User: The target is a peptidase S24/S26A/S26B/S26C domain-containing protein from Lactobacillales.

Target sequence: MIQRDPTKPRAIELTVLGLEAIGVQQESIPMLGTVTAGEPILAVEEASDFFPIPPNLTTQDGQLFMLTIRGESMINAGILDGDQVIVRKQDSAENGDIVIAMTEEEEATCKRFYKEKDHIRLQPENDFMEPIILPIVKILGEVVGLYRHF

Starting minibinder: DDDDDDISGVYLIMIGDDYYVEFEFNGVTYMLKITKDQFEKLEEYNEYSRYDKDGRGKLYLYILKIIAENQ

Structure prediction before any mutation:
Amino acid sequence: MIQRDPTKPRAIELTVLGLEAIGVQQESIPMLGTVTAGEPILAVEEASDFFPIPPNLTTQDGQLFMLTIRGESMINAGILDGDQVIVRKQDSAENGDIVIAMTEEEEATCKRFYKEKDHIRLQPENDFMEPIILPIVKILGEVVGLYRHF
Amino acid sequence: DDDDDDISGVYLIMIGDDYYVEFEFNGVTYMLKITKDQFEKLEEYNEYSRYDKDGRGKLYLYILKIIAENQ
């Protein structure tokens, strides 16, 4: 049983049906893990937590998933440690996009993406941190929003 | 009977320039569109709740005010 909030009548009904129709229930976003060293990102069918899709956000431009942010590399972009970012799955990015990328050591990172002449620059939004320079990078998706729990 | 101590599951949500608050109140879950100013006020009240128990009360009262204003 996958259930986000037992006090929501619709959420309860979706979790009962979700085992049969996870691929059909585009009104929820699976939480797939944490952006940190050494932690794997789950496959969608392994997700145990789901969040509703906020208004004005849709899966028509790509599938959505969520990751928890650890660390402070994006604080100047308003993304704080513990935030749960909403990611649109995609293999490419535009300059200035905030992305989830995989490094060579299979570590996910959240950074601002820039394609420069001979390399990719993954730019932290933190005055005390240095960019990561790579010849190529695997993009998992673009950050399009976040949840912040109180 | 409308006890704000039962507010739980409070999330702030940000999508581009759109802001929302999600919470549970009296057994019902709401997701309400809010202004940037309301978002910032909720963040301020949450920050106070780390230092002062009255801060959490102000957070819940402000959420109730938003509910009343959304009619």

All structures and binding effects here are computed, not measured.

What does Y11F do, in the binder's first strand?

Reply: Predicted binding is weaker, so the start remains the current lead. Tyr11 rests against the target's Phe51, Tyr147 and His149. Phenylalanine keeps the ring and drops the hydroxyl, yet the design has no reliable pose. The hydroxyl may matter, though the contacts don't show how.

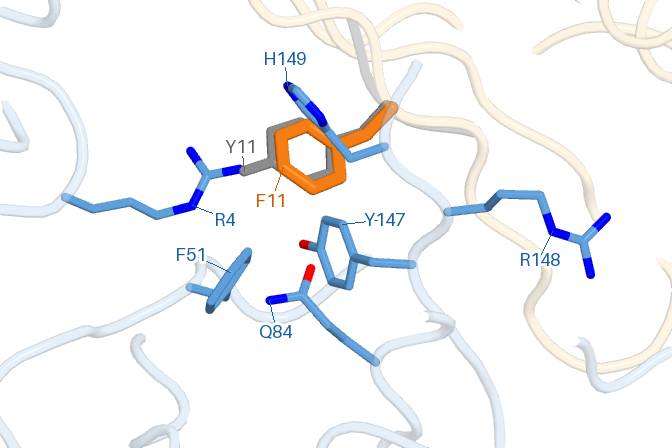
Y11F on the earlier pose near the target's Phe51, Tyr147 and His149, with the old side chain gray, the new one orange and target residues blue. Only one of the repeated predictions is pictured each time, with dashes for its possible hydrogen bonds; the text goes by what most predictions agree on, which may be fewer bonds.

User: And I15D, further along that strand?

Reply: Computed binding goes down sharply. Ile15 sits against the target's Pro54, Leu57 and Gly145, and with aspartate the binder cannot be placed with confidence. Burying a charge in this nonpolar patch is probably costly.

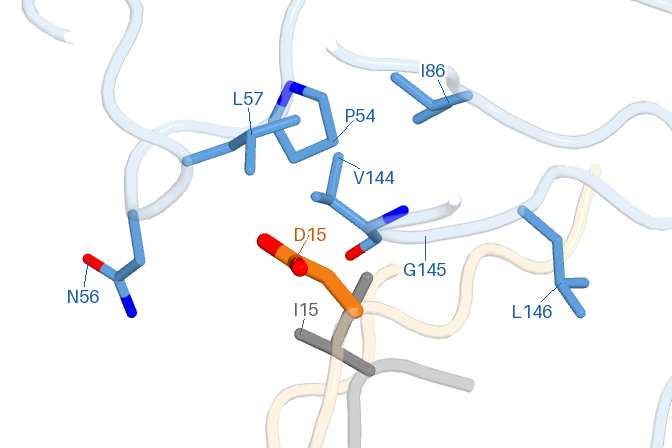
I15D near the target's Pro54, Leu57 and Gly145.

User: What about G16V, in the following loop?

Reply: This design is expected to be a weaker binder. Gly16 only grazes the target's Val144, and the valine version has no dependable pose. Branching so close to the backbone may suit this loop poorly.

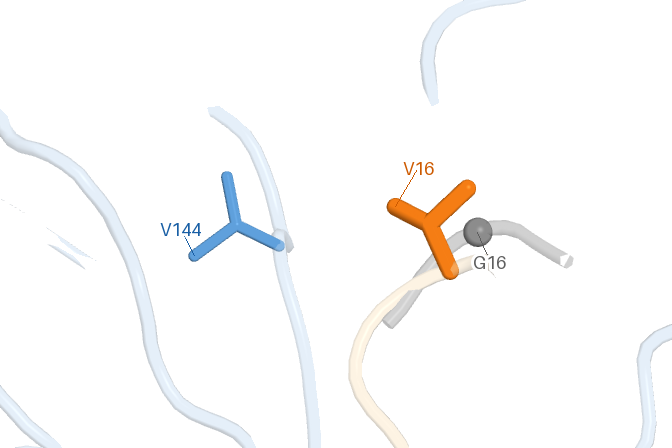
G16V beside the target's Val144.

User: How does E22I in the second strand fare with N46F in the first helix?

Reply: Predicted binding is far weaker. Glu22 lightly touches the target's Pro52 and Tyr147, while Asn46 lies against its Phe150. Replacing both polar residues with hydrophobic ones leaves the pose uncertain, and either change could be responsible.

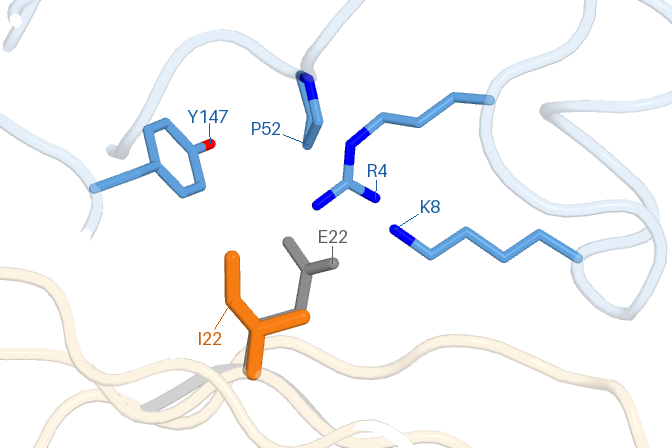
E22I on the earlier pose, near the target's Pro52 and Tyr147.

User: What happens with V10I, just before the first strand?

Reply: Computed binding goes up, and this becomes the current lead. Like valine, Ile10 makes a backbone hydrogen bond with the target's Phe150 and leans against that residue. The extra carbon may improve the fit, although the contacts are unchanged.

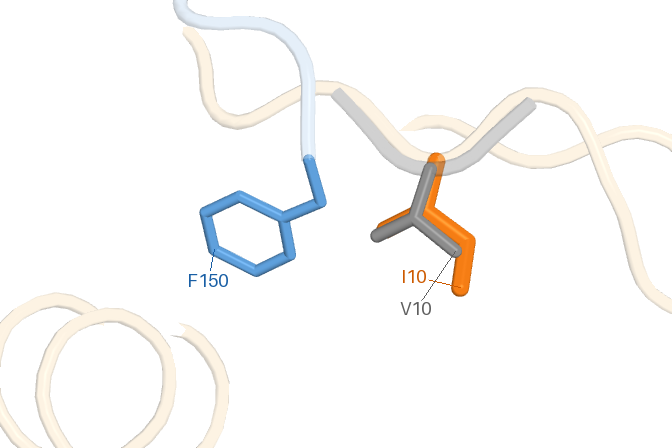
V10I beside the target's Phe150.

User: And I13V in the first strand, with L59F in the second helix?

Reply: Predicted binding is weaker, so neither is kept. Ile13 reaches the target's Pro54 and Tyr147, but in the shifted pose the shorter valine retains only Tyr147. Binder position 59 meets the target's Phe150 as either leucine or phenylalanine. The lost reach may matter, but the two effects aren't separated.

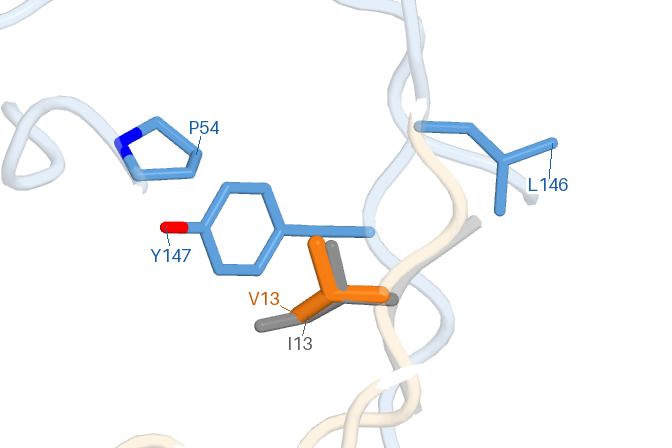
I13V near the target's Pro54 and Tyr147.

User: What does N46G do in the first helix?

Reply: It is expected to make a stronger binder and joins the current lead. Asn46 lies against the target's Phe150, which glycine hardly touches. The pose moves, and the binder's Ile10, Leu42 and Leu59 lose their packing with that residue. Instead, the binder's Arg50 settles against it and hydrogen bonds to the backbone of the target's His149. Removing a side chain may make room for this arrangement.

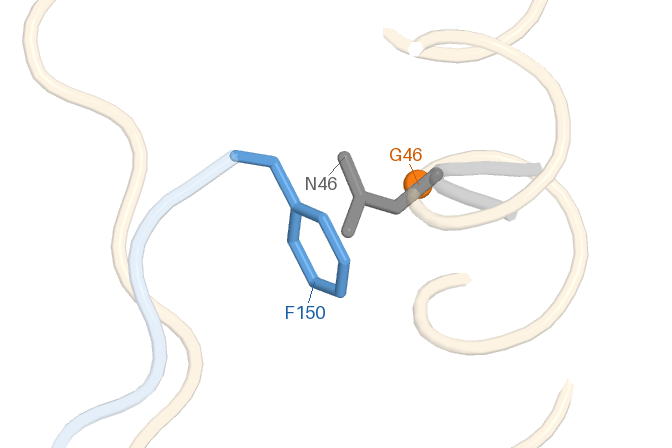
N46G beside the target's Phe150.

User: What about I13V alone, on this lead?

Reply: Computed binding goes down. Both isoleucine and valine contact the target's Tyr147, and the binder's Met31 now reaches it too. The contacts don't explain the decline, though valine may fill the space less completely.

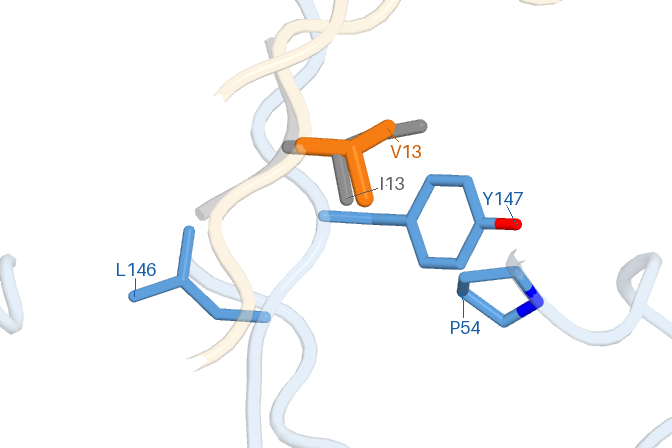
I13V near the target's Pro54, Leu146 and Tyr147.

User: And E47M, in the first helix?

Reply: Predicted binding is about the same, so the current lead stands. Glu47 only brushes the target's Phe150, whereas methionine nestles against it as the pose shifts. The added hydrophobic contact brings no clear benefit.

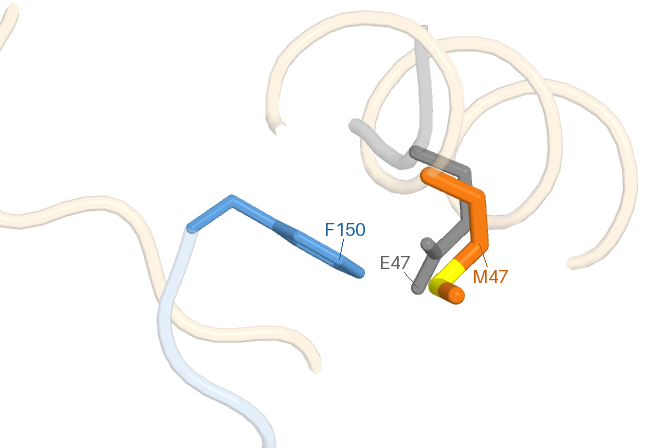
E47M beside the target's Phe150.

User: How about R50M, in the loop between the helices, with I67V in the second helix?

Reply: The pair is expected to give a weaker binder. Methionine cannot reproduce Arg50's hydrogen bond to the backbone of the target's His149, and it scarcely meets the target's Phe150. The binder's Ile10 also loses its backbone bond to Phe150. Val67 grazes the target's Ile12, where Ile67 has no steady contact. Losing the arginine is a plausible cause, though it isn't isolated.

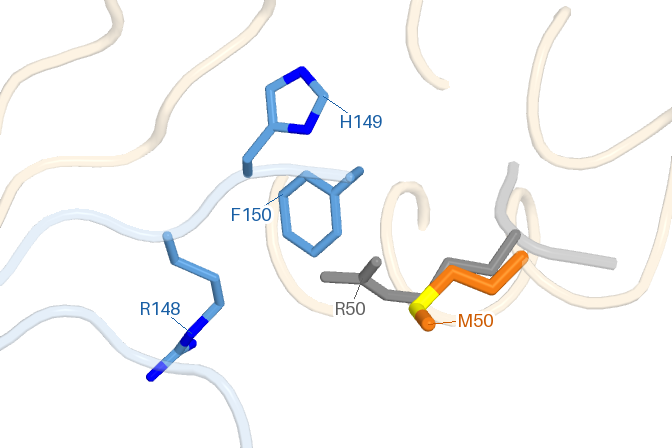
R50M near the target's Arg148, His149 and Phe150.

User: And R50L with R56K, in the second helix?

Reply: Computed binding goes down. Leu50 gives up the bond to the target's His149 and only skims its Phe150. Arg56 hydrogen bonds to the backbone of that Phe150, but lysine finds no lasting contact despite having the same charge. The pose shifts, the binder's Met31 meets the target's Ile22, and the binder's Ile10 again loses its backbone bond. Together the arginines may help hold the target's C-terminus.

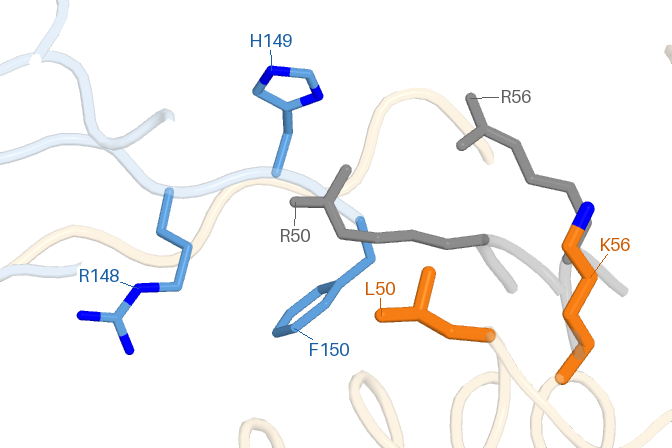
R50L and R56K near the target's His149 and Phe150.

User: What comes of I13L with G16Y?

Reply: Predicted binding is stronger, and both enter the current lead. Leu13 touches the target's Phe51 and Pro54 as well as Tyr147, which Ile13 already reaches. Where Gly16 only grazes the target's Val144, Tyr16 lies against Thr59 and Val144, hydrogen bonds to Arg88 and the Asp61 backbone, and pairs its own backbone with Val144.

In the shifted pose, the binder's Ile15 trades the target's Pro54 for Ile86, and the binder's Asp18 leaves the target's Asn56 for Leu57 and the Thr58 backbone. Unlike valine, tyrosine is unbranched at its first side-chain carbon and has a long reach, which may suit this loop. Either change could contribute.

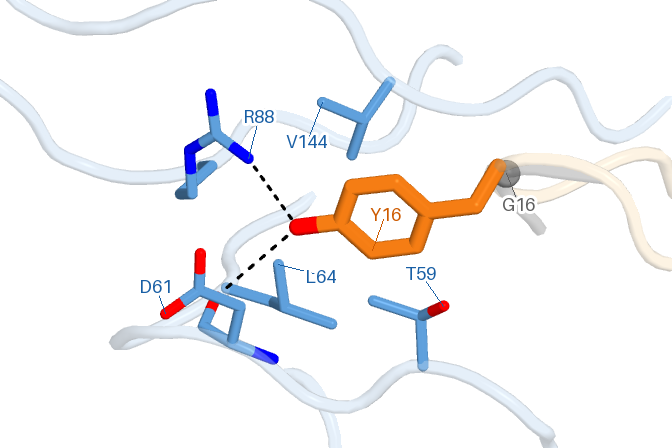
G16Y among the target's Thr59, Asp61, Arg88 and Val144.

User: And E43W in the first helix, with G55L in the second?

Reply: Computed binding goes up, making this the current lead. Glu43's salt bridge to the target's Arg148 gives way to tryptophan lying against both Arg148 and Phe150, and the binder's Ile10 regains its packing with Phe150. A broad aromatic ring can suit both arginine and phenylalanine. Binder position 55 has no steady target contact before or after, but leucine might stabilize the helix, so the credit can't be divided.

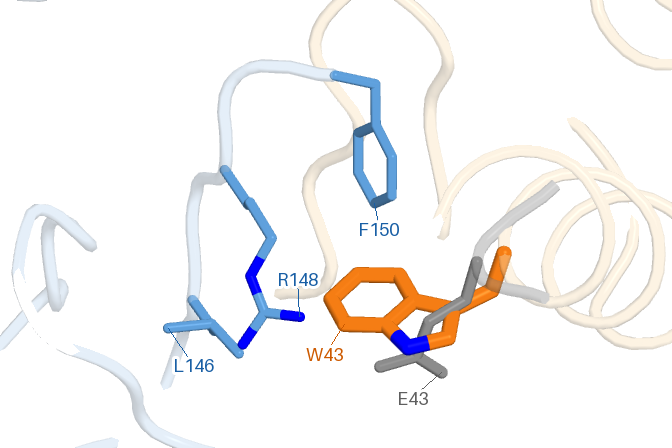
E43W near the target's Arg148 and Phe150.

User: What does L59E do in the second helix?

Reply: Predicted binding is weaker. Leu59 has no persistent target contact in this lead, and glutamate only brushes the target's Phe150. However, the binder's Ile10 loses its packing with that residue and the binder's Arg56 loses its hydrogen bond to it. The leucine may help position these neighbours.

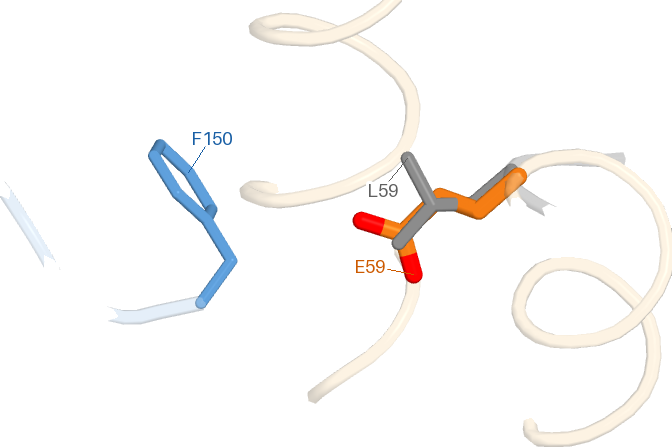
L59E near the target's Phe150.

User: And I10L, just before the first strand?

Reply: This is expected to be a weaker binder. Leucine preserves both the backbone bond and the packing with the target's Phe150, while the binder's Met31 loses the target's Phe51. The local contacts give no explanation, but isoleucine's size and branching may fit better.

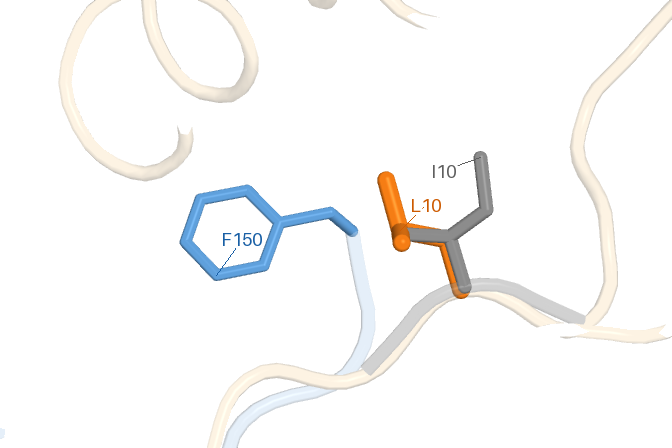
I10L beside the target's Phe150.

User: How do M14V and E22D fare, in the first and second strands?

Reply: Computed binding goes down steeply. Val14 keeps the backbone bond to the target's Leu146 but loses methionine's side-chain contact with it. Likewise, Asp22 keeps the hydrogen bond to the target's Tyr147 but loses glutamate's packing. The pose shifts, bringing the binder's Leu55, Arg56 and Leu59 against the target's Phe150. Shortening either side chain, or both, seems to cost more than that adds.

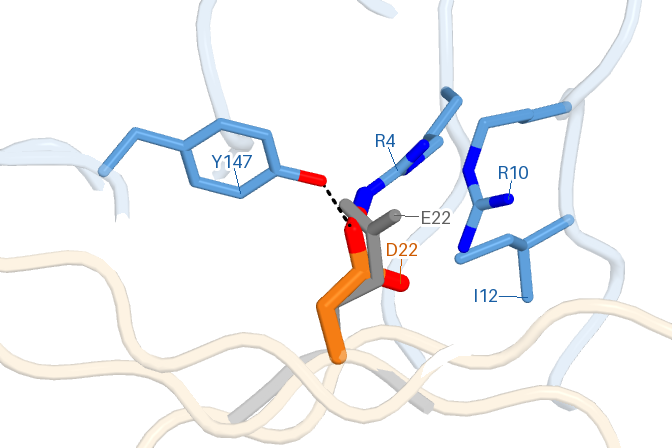
E22D near the target's Arg4, Arg10 and Tyr147.

User: What about M14W with Y16F?

Reply: Predicted binding is essentially unchanged, and the current lead stays. Trp14 extends methionine's contact with the target's Leu146 to Val144 and Gly145. Phe16 loses the hydrogen bond to the target's Arg88 but adds packing with Asp61 and Leu64. Both keep their backbone bonds, and the binder's Lys33 gains contact with the target's Asn56. The gains and the loss may offset each other.

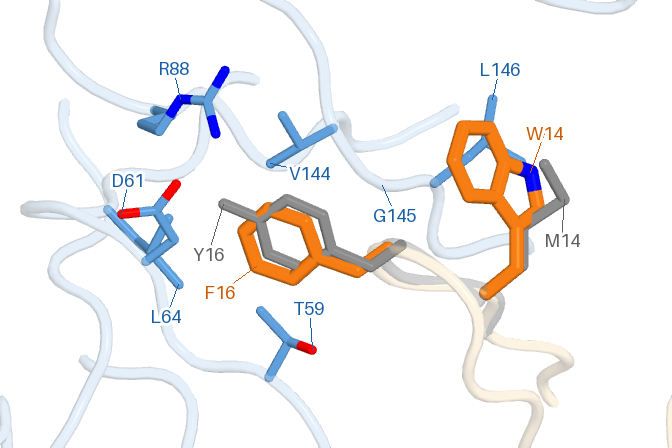
Y16F and M14W near the target's Leu64, Arg88, Val144 and Leu146.

User: And L13E with L59R?

Reply: The design is expected to be a much weaker binder, and its pose is unreliable. Leu13 sits among the target's Phe51, Pro54 and Tyr147, a probably poor setting for a charge. Leu59 has no steady target contact, but charging it could contribute too.

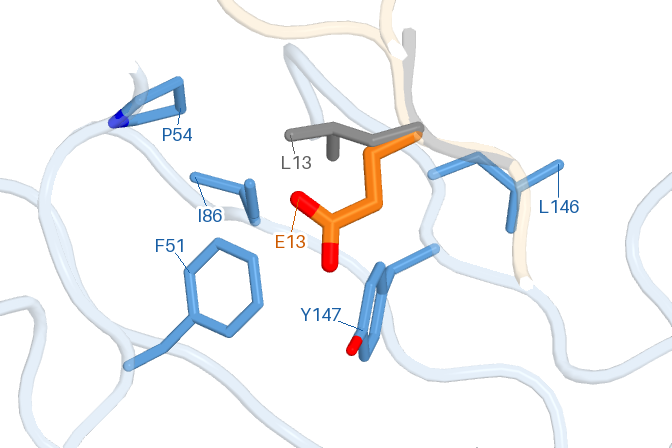
L13E on the earlier pose, near the target's Phe51, Pro54 and Tyr147.

User: What does L13Q do by itself?

Reply: Predicted binding is far weaker. In a shifted pose, Gln13 keeps the target's Tyr147 and reaches Ile86, but loses Phe51 and Pro54. The binder's Met31 also loses the target's Phe51. Even an uncharged polar group appears ill suited to this hydrophobic site.

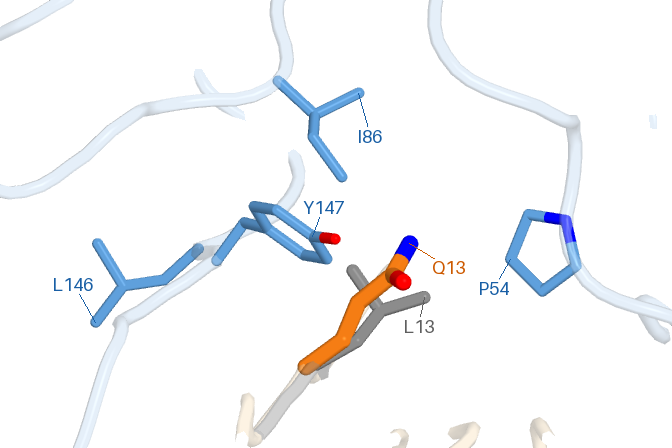
L13Q near the target's Pro54, Ile86 and Tyr147.

User: Which design is best overall?

Reply: The one carrying V10I, I13L, G16Y, E43W, N46G and G55L. Its predicted binding is far stronger than the start's, and its interface is modelled with confidence.

Final sequence: DDDDDDISGIYLLMIYDDYYVEFEFNGVTYMLKITKDQFEKLWEYGEYSRYDKDLRGKLYLYILKIIAENQ

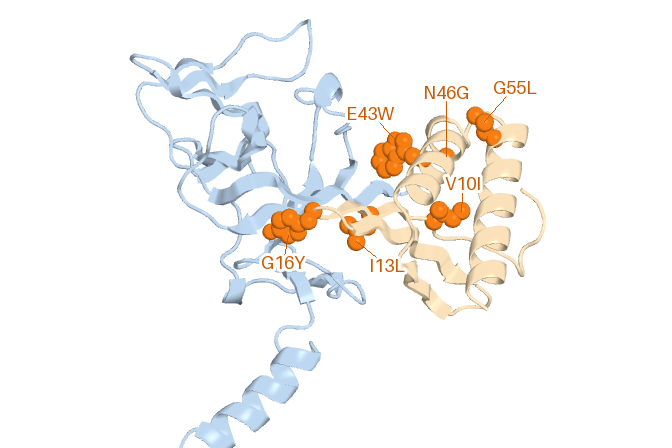
The final complex, with the target pale blue, the binder pale orange and side chains that differ from the start as orange spheres.

User: What does this target want from a binder?

Reply: The predictions favor a strand paired along the target's C-terminal stretch, with binder positions 10, 12, 14 and 16 making backbone bonds to its Phe150, Arg148, Leu146 and Val144. They prefer isoleucine at 10, tyrosine at 11, and sizeable hydrophobic side chains at 13 and 15 for the patch around the target's Phe51, Pro54, Leu57 and Tyr147. The best design puts an aromatic ring at 16, reaching the target's Thr59 and Val144, and long side chains at 14 and 22.

Around the target's Arg148 to Phe150, the favored binder combination is tryptophan at 43, glycine at 46, and arginines at 50 and 56 for hydrogen bonding, though only the glycine's benefit is isolated.

The predictions argue against polar residues at binder position 13, aspartate at 15, valine at 13 or 16, glutamate at 59, and shortening 14 and 22 together. Extra hydrophobic contact with the target's Phe150 does not by itself guarantee stronger predicted binding.